# Mutating an antibody Fv against a Chryseobacterium OmpA-like domain-containing protein

The target is an OmpA-like domain-containing protein from Chryseobacterium.

Target sequence (residues cited without a prefix): MKVKDTFSLPDVNFIGGRHVWLPSGNSNLLRLLKILKENPSLEVELQGHICCDYDNFDGEDADLGTFNLSWTRANAIKEFLLKQGIESTRIKVSGLGHLNPVIYPEITESDRMKNRRVELVLLNK

Starting Fv (heavy chain H: and light chain L:, each numbered sequentially): VH: QVQLQQSGPELVRPGVSVKISCKGSGYTFTDYNIHWVKQSHAKSLEWIGVFLLPQDYINYNQKFKGRATMTVDKSSSTAYMELARLTSEDSAIYYCARALSPLIGYLGMAYWGQGTSVTVSS VL: DIVLTQSPASLAVSLGQRATISCRASESLEVVDINRLNWFQQKPGQPPKLLISAASTLASGVPARFIGSGSGTDFSLNIHPVEEDDTAMYFCQQARRRQITFGGGTKLEIK

All structures and binding effects described here are computed predictions, not measurements.

## 1. Q to G at position H:55

In CDR-H2 of the starting design, the first reference, H:Q55 rests against N68 and W71. Does mutating it to G hurt binding?

Result: No, it is predicted to help, and this variant becomes the reference. H:G55 only grazes W71, but nearby H:Y57 gains contact with N68 and W71 and a hydrogen bond to the G95 backbone. Removing the side chain probably lets the loop settle closer to the target.

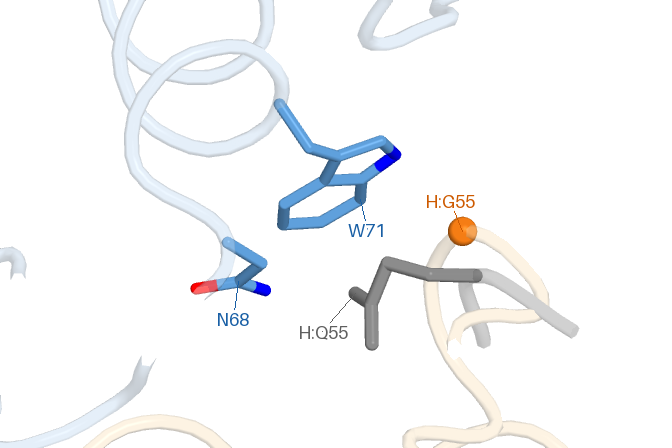
Q to G at position H:55 beside N68 and W71, with the old side chain in gray, the new residue in orange and target residues in blue. Only one of the repeated predictions is pictured each time, with dashes for its possible hydrogen bonds; the discussion ignores those that don't recur across predictions.

## 2. P to L at position H:54 and G to Y at position H:55

H:P54 lies against W71, which H:G55 just brushes. What do these two larger side chains do to binding?

Result: They greatly weaken predicted binding, and the reference stays. H:Y55 reaches F57 and N68 and hydrogen-bonds to the F67 backbone. However, H:L54 has no lasting contact, H:L52 leaves N68, and H:Y57 leaves N68 and W71. The added bulk may displace the loop, though neither mutation can be blamed alone.

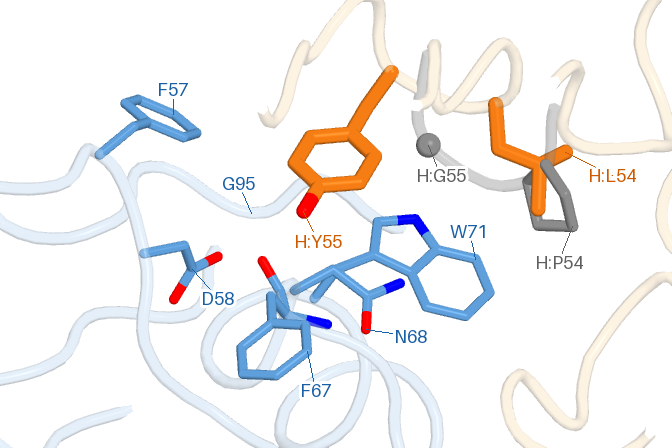
P to L at position H:54 and G to Y at position H:55, with F57, D58, F67, N68, W71 and G95.

## 3. Y to T at position H:57

H:Y57 contacts the target's F57, D58, N68, W71 and G95, and hydrogen-bonds to D58, S70 and the G95 backbone. Is the T variant worse at binding than the reference?

Result: No, it is predicted to be better, and it becomes the reference. H:T57 keeps only the N68 contact, while H:L103 in CDR-H3 gains one with W71. The contacts do not readily explain an improvement, since so much is lost.

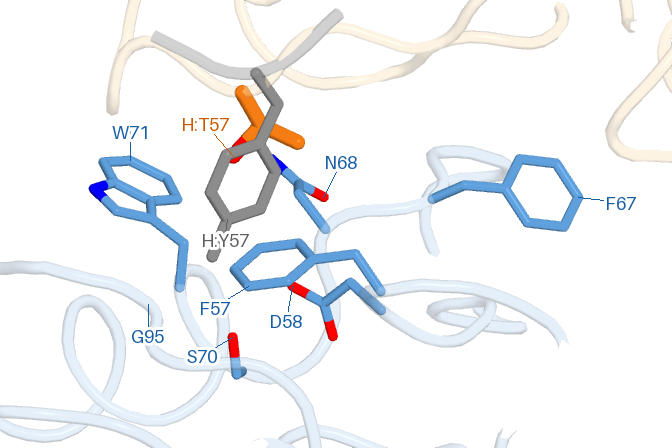
Y to T at position H:57, with F57, D58, N68, S70, W71 and G95.

## 4. R to P at position L:97

L:R97 in CDR-L3 makes only glancing contact with F67. Does P here make a better or a worse binder?

Result: A worse binder, by prediction, so the mutation is dropped. The F67 contact stays marginal and H:L52 picks up T66, but neighboring L:R96 loses its salt bridge to E60. Proline restricts the backbone and may pull that neighbor out of position.

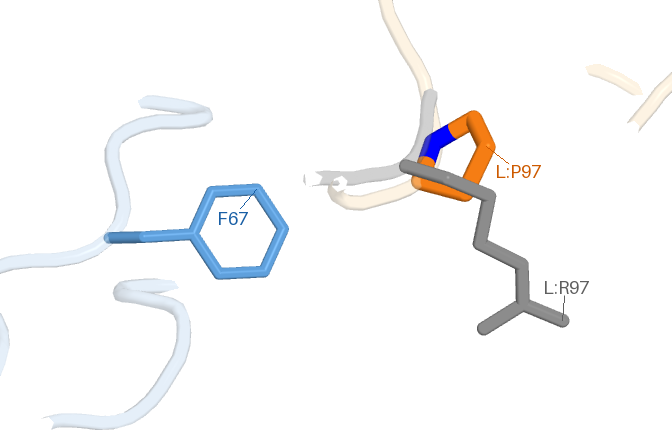
R to P at position L:97, with F67.

## 5. V to K at position L:31 and I to R at position L:100

L:V31 in CDR-L1 sits against A62, while L:I100 in CDR-L3 has no consistent target contact. Do these mutations make the association less stable?

Result: No, the modelled association becomes more stable, and both mutations enter the reference. L:K31 keeps the A62 contact, and L:R100 adds a hydrogen bond to the G65 backbone. Extra positive charge plausibly suits a target loop carrying D58, E60 and D63, but the two contributions cannot be separated.

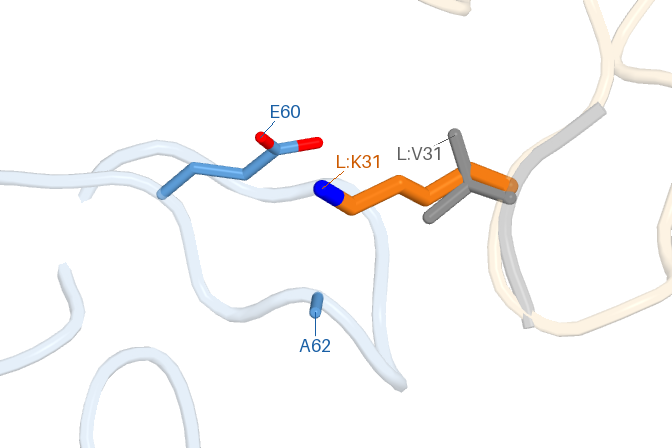
V to K at position L:31, with E60 and A62.

## 6. R to K at position L:100

L:R100 hydrogen-bonds to the G65 backbone. In what direction, if any, would K move binding?

Result: Predicted binding stays about where it is, and the reference keeps R. L:K100 lacks the hydrogen bond and only skims G65 and F67. That bond therefore seems dispensable, at least while the positive charge remains.

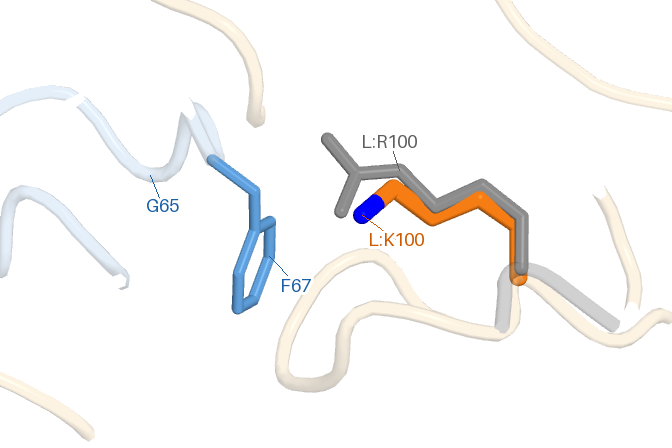
R to K at position L:100, with G65 and F67.

## 7. G to S at position H:105

H:G105 in CDR-H3 forms a backbone-to-backbone hydrogen bond with L64. Does mutating it to S hurt binding?

Result: Yes, it hurts predicted binding, so G stays. H:S105 preserves that bond and adds others to the L64 and G65 backbone, so the contacts alone do not explain the loss. A side chain may crowd this close approach or strain a conformation that glycine adopts easily.

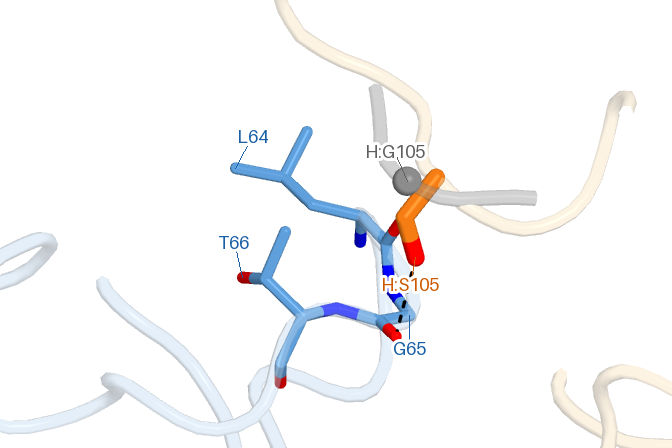
G to S at position H:105, with L64, G65 and T66.

## 8. L to F at position H:52

H:L52 in CDR-H2 leans on N68. What does F here do to binding?

Result: It weakens computed binding and is not kept. H:F52 spreads across T66, F67 and N68, yet the wider contact brings no benefit. The rigid ring may fit this stretch of target loop less comfortably than leucine.

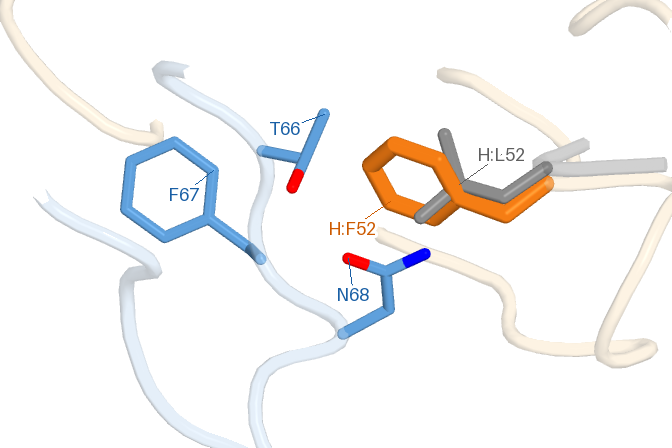
L to F at position H:52, with T66, F67 and N68.

## 9. V to A at position L:32

L:V32 in CDR-L1 rests on A62. Is the A variant worse at binding than the reference?

Result: No, it is predicted to be roughly equivalent, and the reference keeps V. L:A32 makes only faint contact with A62 and D63, which suggests that valine's packing contributes little.

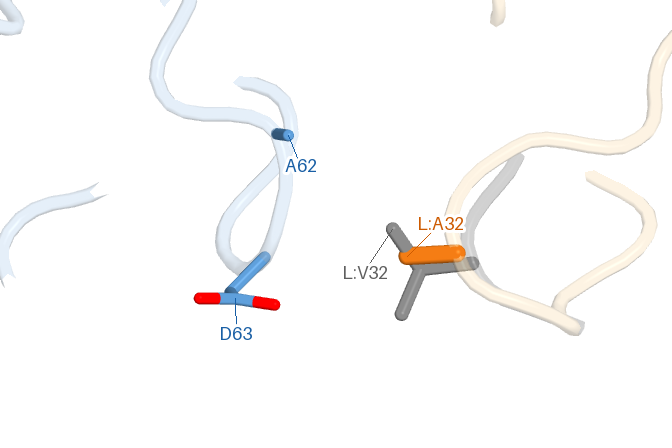
V to A at position L:32, with A62 and D63.

## 10. R to G at position L:98

L:R98 in CDR-L3 forms a salt bridge with D53, hydrogen-bonds to N56 and the D58 backbone, and lies against N56 and F67. Does G here make a better or a worse binder?

Result: A far worse binder in the prediction, so R stays. L:G98 retains only a trace of contact with F67, and a new salt bridge from L:K31 to E60 does not compensate. The likely cause is the loss of arginine's polar network and packing.

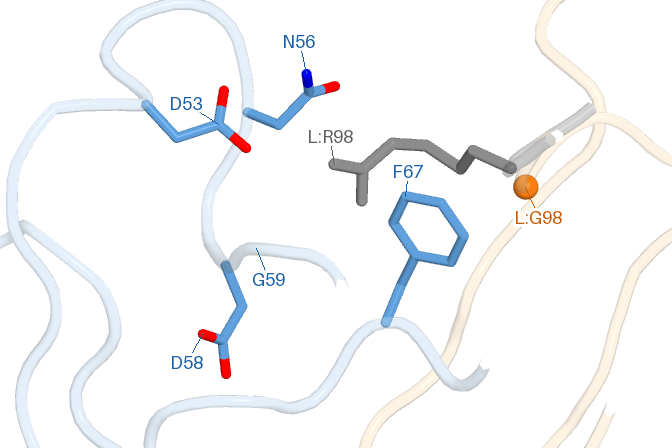
R to G at position L:98, with D53, N56, D58, G59 and F67.

## 11. N to T at position H:59

H:N59 in CDR-H2 hydrogen-bonds to the F67 backbone. Does T make the association less stable?

Result: Yes, the association is predicted to be less stable, and the reference is unchanged. H:T59 scarcely reaches F67, and the salt bridge from L:R96 to E60 disappears. Meanwhile H:L52 meets F67, H:T57 meets the target's F57, and the H:P54 backbone bonds to N68. Threonine probably cannot reproduce the amide's hydrogen bond, letting the interface shift unfavorably.

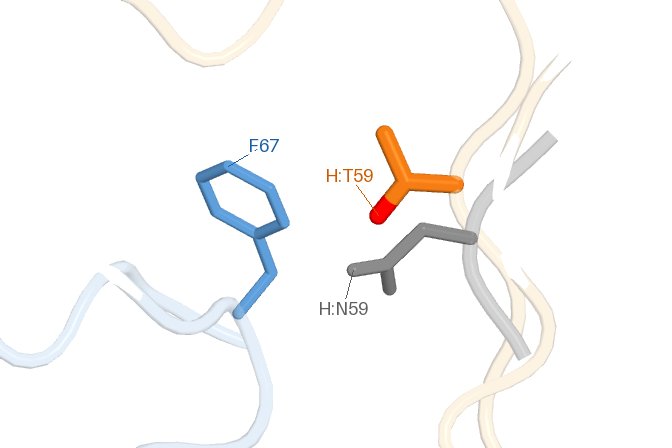
N to T at position H:59, with F67.

## 12. P to F at position H:54

H:P54 sits against W71, which lies in a target helix. In what direction, if any, would F move binding?

Result: Downward, by prediction, so P stays. H:F54 still contacts W71, leaving no lost contact to explain the drop. Proline's compact ring may help shape CDR-H2 in a way that other hydrophobic residues do not.

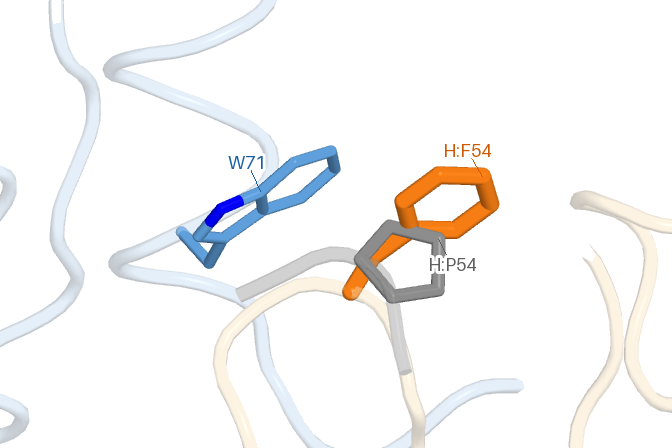
P to F at position H:54, with W71.

## 13. P to V at position H:54 and R to M at position L:97

H:P54 contacts W71, and L:R97 brushes F67. Do these two mutations hurt binding?

Result: Yes, together they hurt predicted binding, and neither is kept. H:V54 and L:M97 make much the same contacts as before, and L:K31 gains a salt bridge to E60. Lost proline rigidity or lost positive charge could be responsible, but this variant cannot distinguish them.

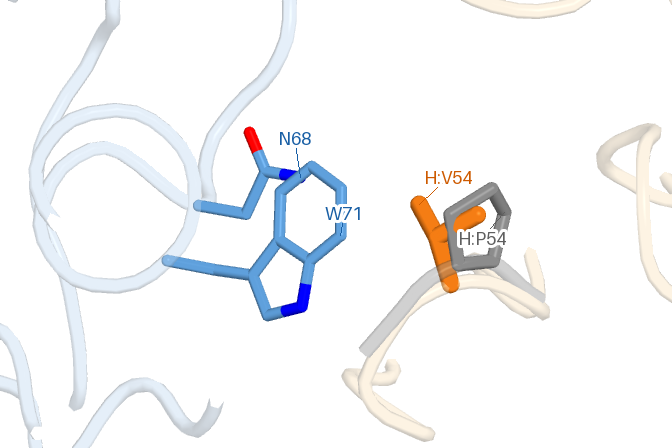
P to V at position H:54, with N68 and W71.

## 14. R to E at position L:36

L:R36 in CDR-L1 hydrogen-bonds to the A62 backbone. What does reversing its charge do to binding?

Result: It sharply weakens predicted binding, and R stays. The variant cannot be placed reliably on the target, so its contacts are unknown. Glutamate cannot donate arginine's hydrogen bond and is probably repelled by E60 and D63.

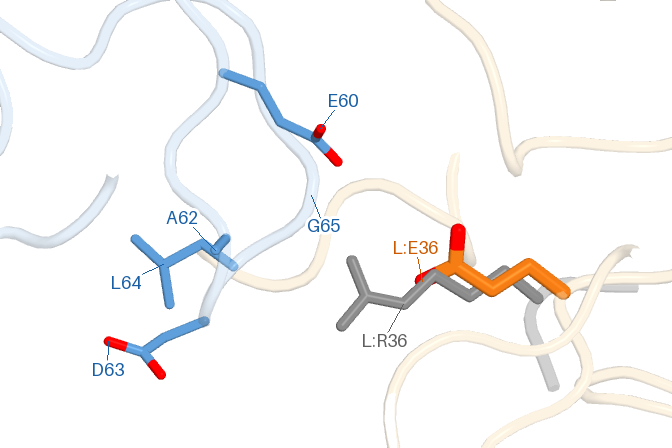
R to E at position L:36, with E60, A62, D63, L64 and G65.

## 15. G to A at position H:55

H:G55 lightly touches W71. Is the A variant worse at binding than the reference?

Result: No, predicted binding is about equal, and the reference keeps G. H:A55 settles against N68 and W71, while H:T57 loses N68. There appears to be room for a methyl group, with gains and losses roughly balancing.

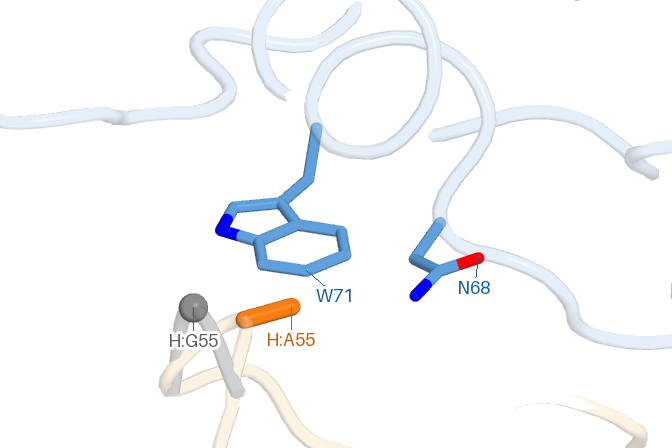
G to A at position H:55, with N68 and W71.

## 16. G to F at position H:105

H:G105 pairs its backbone with that of L64 through a hydrogen bond. Does F here make a better or a worse binder?

Result: A much worse binder is predicted, and the mutation is dropped. No trustworthy bound arrangement emerges, so no contacts can be assigned. Together with the serine variant, this suggests that the position has little room for a side chain.

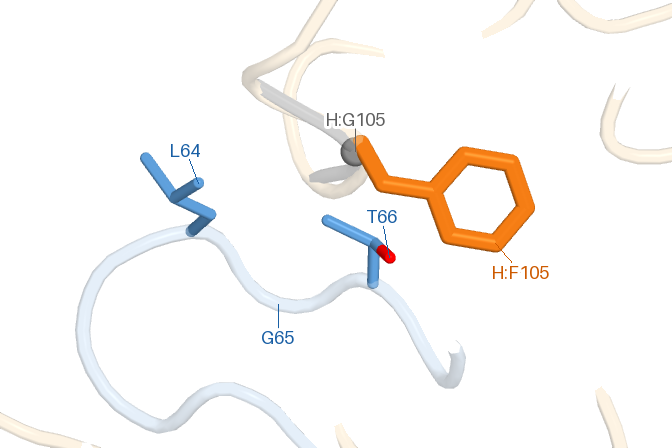
G to F at position H:105, with L64, G65 and T66.

## 17. R to T at position L:98

L:R98 holds D53 by a salt bridge, bonds to N56 and the D58 backbone, and rests on N56 and F67. Does T make the association less stable?

Result: Yes, the modelled association is far less stable, so R stays. L:T98 keeps only the F67 contact, and L:R100 loses its bond to G65. New contacts from H:I104 to L64 and from L:R36 to E60, the latter a salt bridge, do not make up the difference. As with glycine, arginine's reach and charge seem to be what is missing.

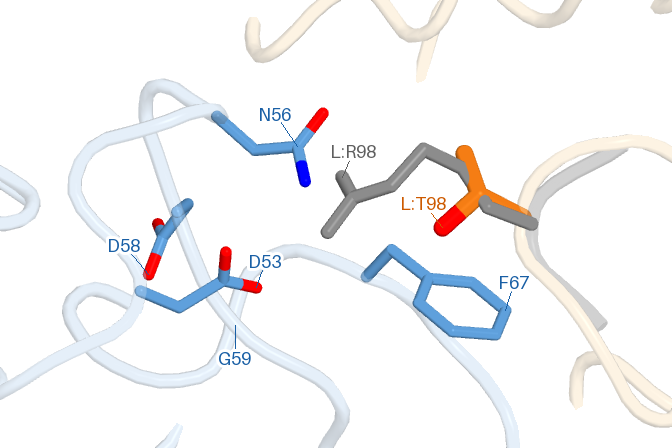
R to T at position L:98, with D53, N56, D58, G59 and F67.

## The best design and what the target wants

Variant 5 is the best overall, with a confidently modelled interface and far better predicted binding than the start. It carries Q to G at position H:55, Y to T at position H:57, V to K at position L:31 and I to R at position L:100.

Final sequence: VH: QVQLQQSGPELVRPGVSVKISCKGSGYTFTDYNIHWVKQSHAKSLEWIGVFLLPGDTINYNQKFKGRATMTVDKSSSTAYMELARLTSEDSAIYYCARALSPLIGYLGMAYWGQGTSVTVSS VL: DIVLTQSPASLAVSLGQRATISCRASESLEKVDINRLNWFQQKPGQPPKLLISAASTLASGVPARFIGSGSGTDFSLNIHPVEEDDTAMYFCQQARRRQRTFGGGTKLEIK

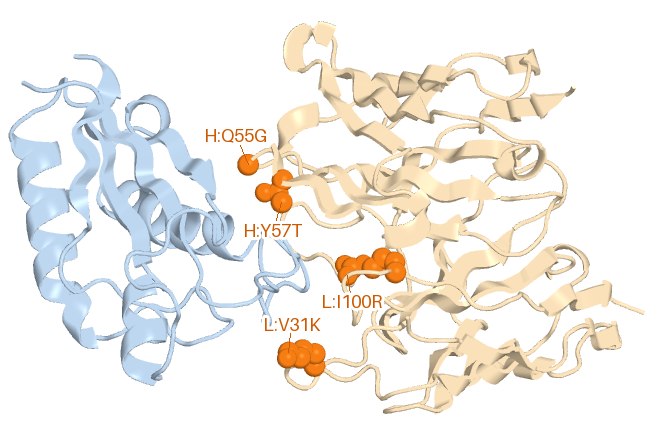
The final complex, with the target in pale blue, the binder in pale orange and the side chains that differ from the start as orange spheres.

The predictions favor a positively charged light chain facing the acidic target loop between D53 and N68. L:R98 at D53 and L:R36 at A62 matter most among the light-chain positions tested, and both variants that lose the salt bridge from L:R96 to E60 fare worse. Basic residues at L:31 and L:100 help as a pair, with R or K serving at L:100, while L:32 accepts V or A.

On the heavy chain, the predictions favor a compact fit: G at H:105 against the L64 backbone, flanked by H:L103 and H:Y106, and N at H:59 against the F67 backbone. Around N68 and W71, they prefer L at H:52, P at H:54, G or A at H:55, and T over Y at H:57.

They disfavor added bulk in CDR-H2, a side chain at H:105, proline at L:97, negative charge at L:36 and a short residue at L:98. Extra contacts alone do not reliably improve predicted binding to this target.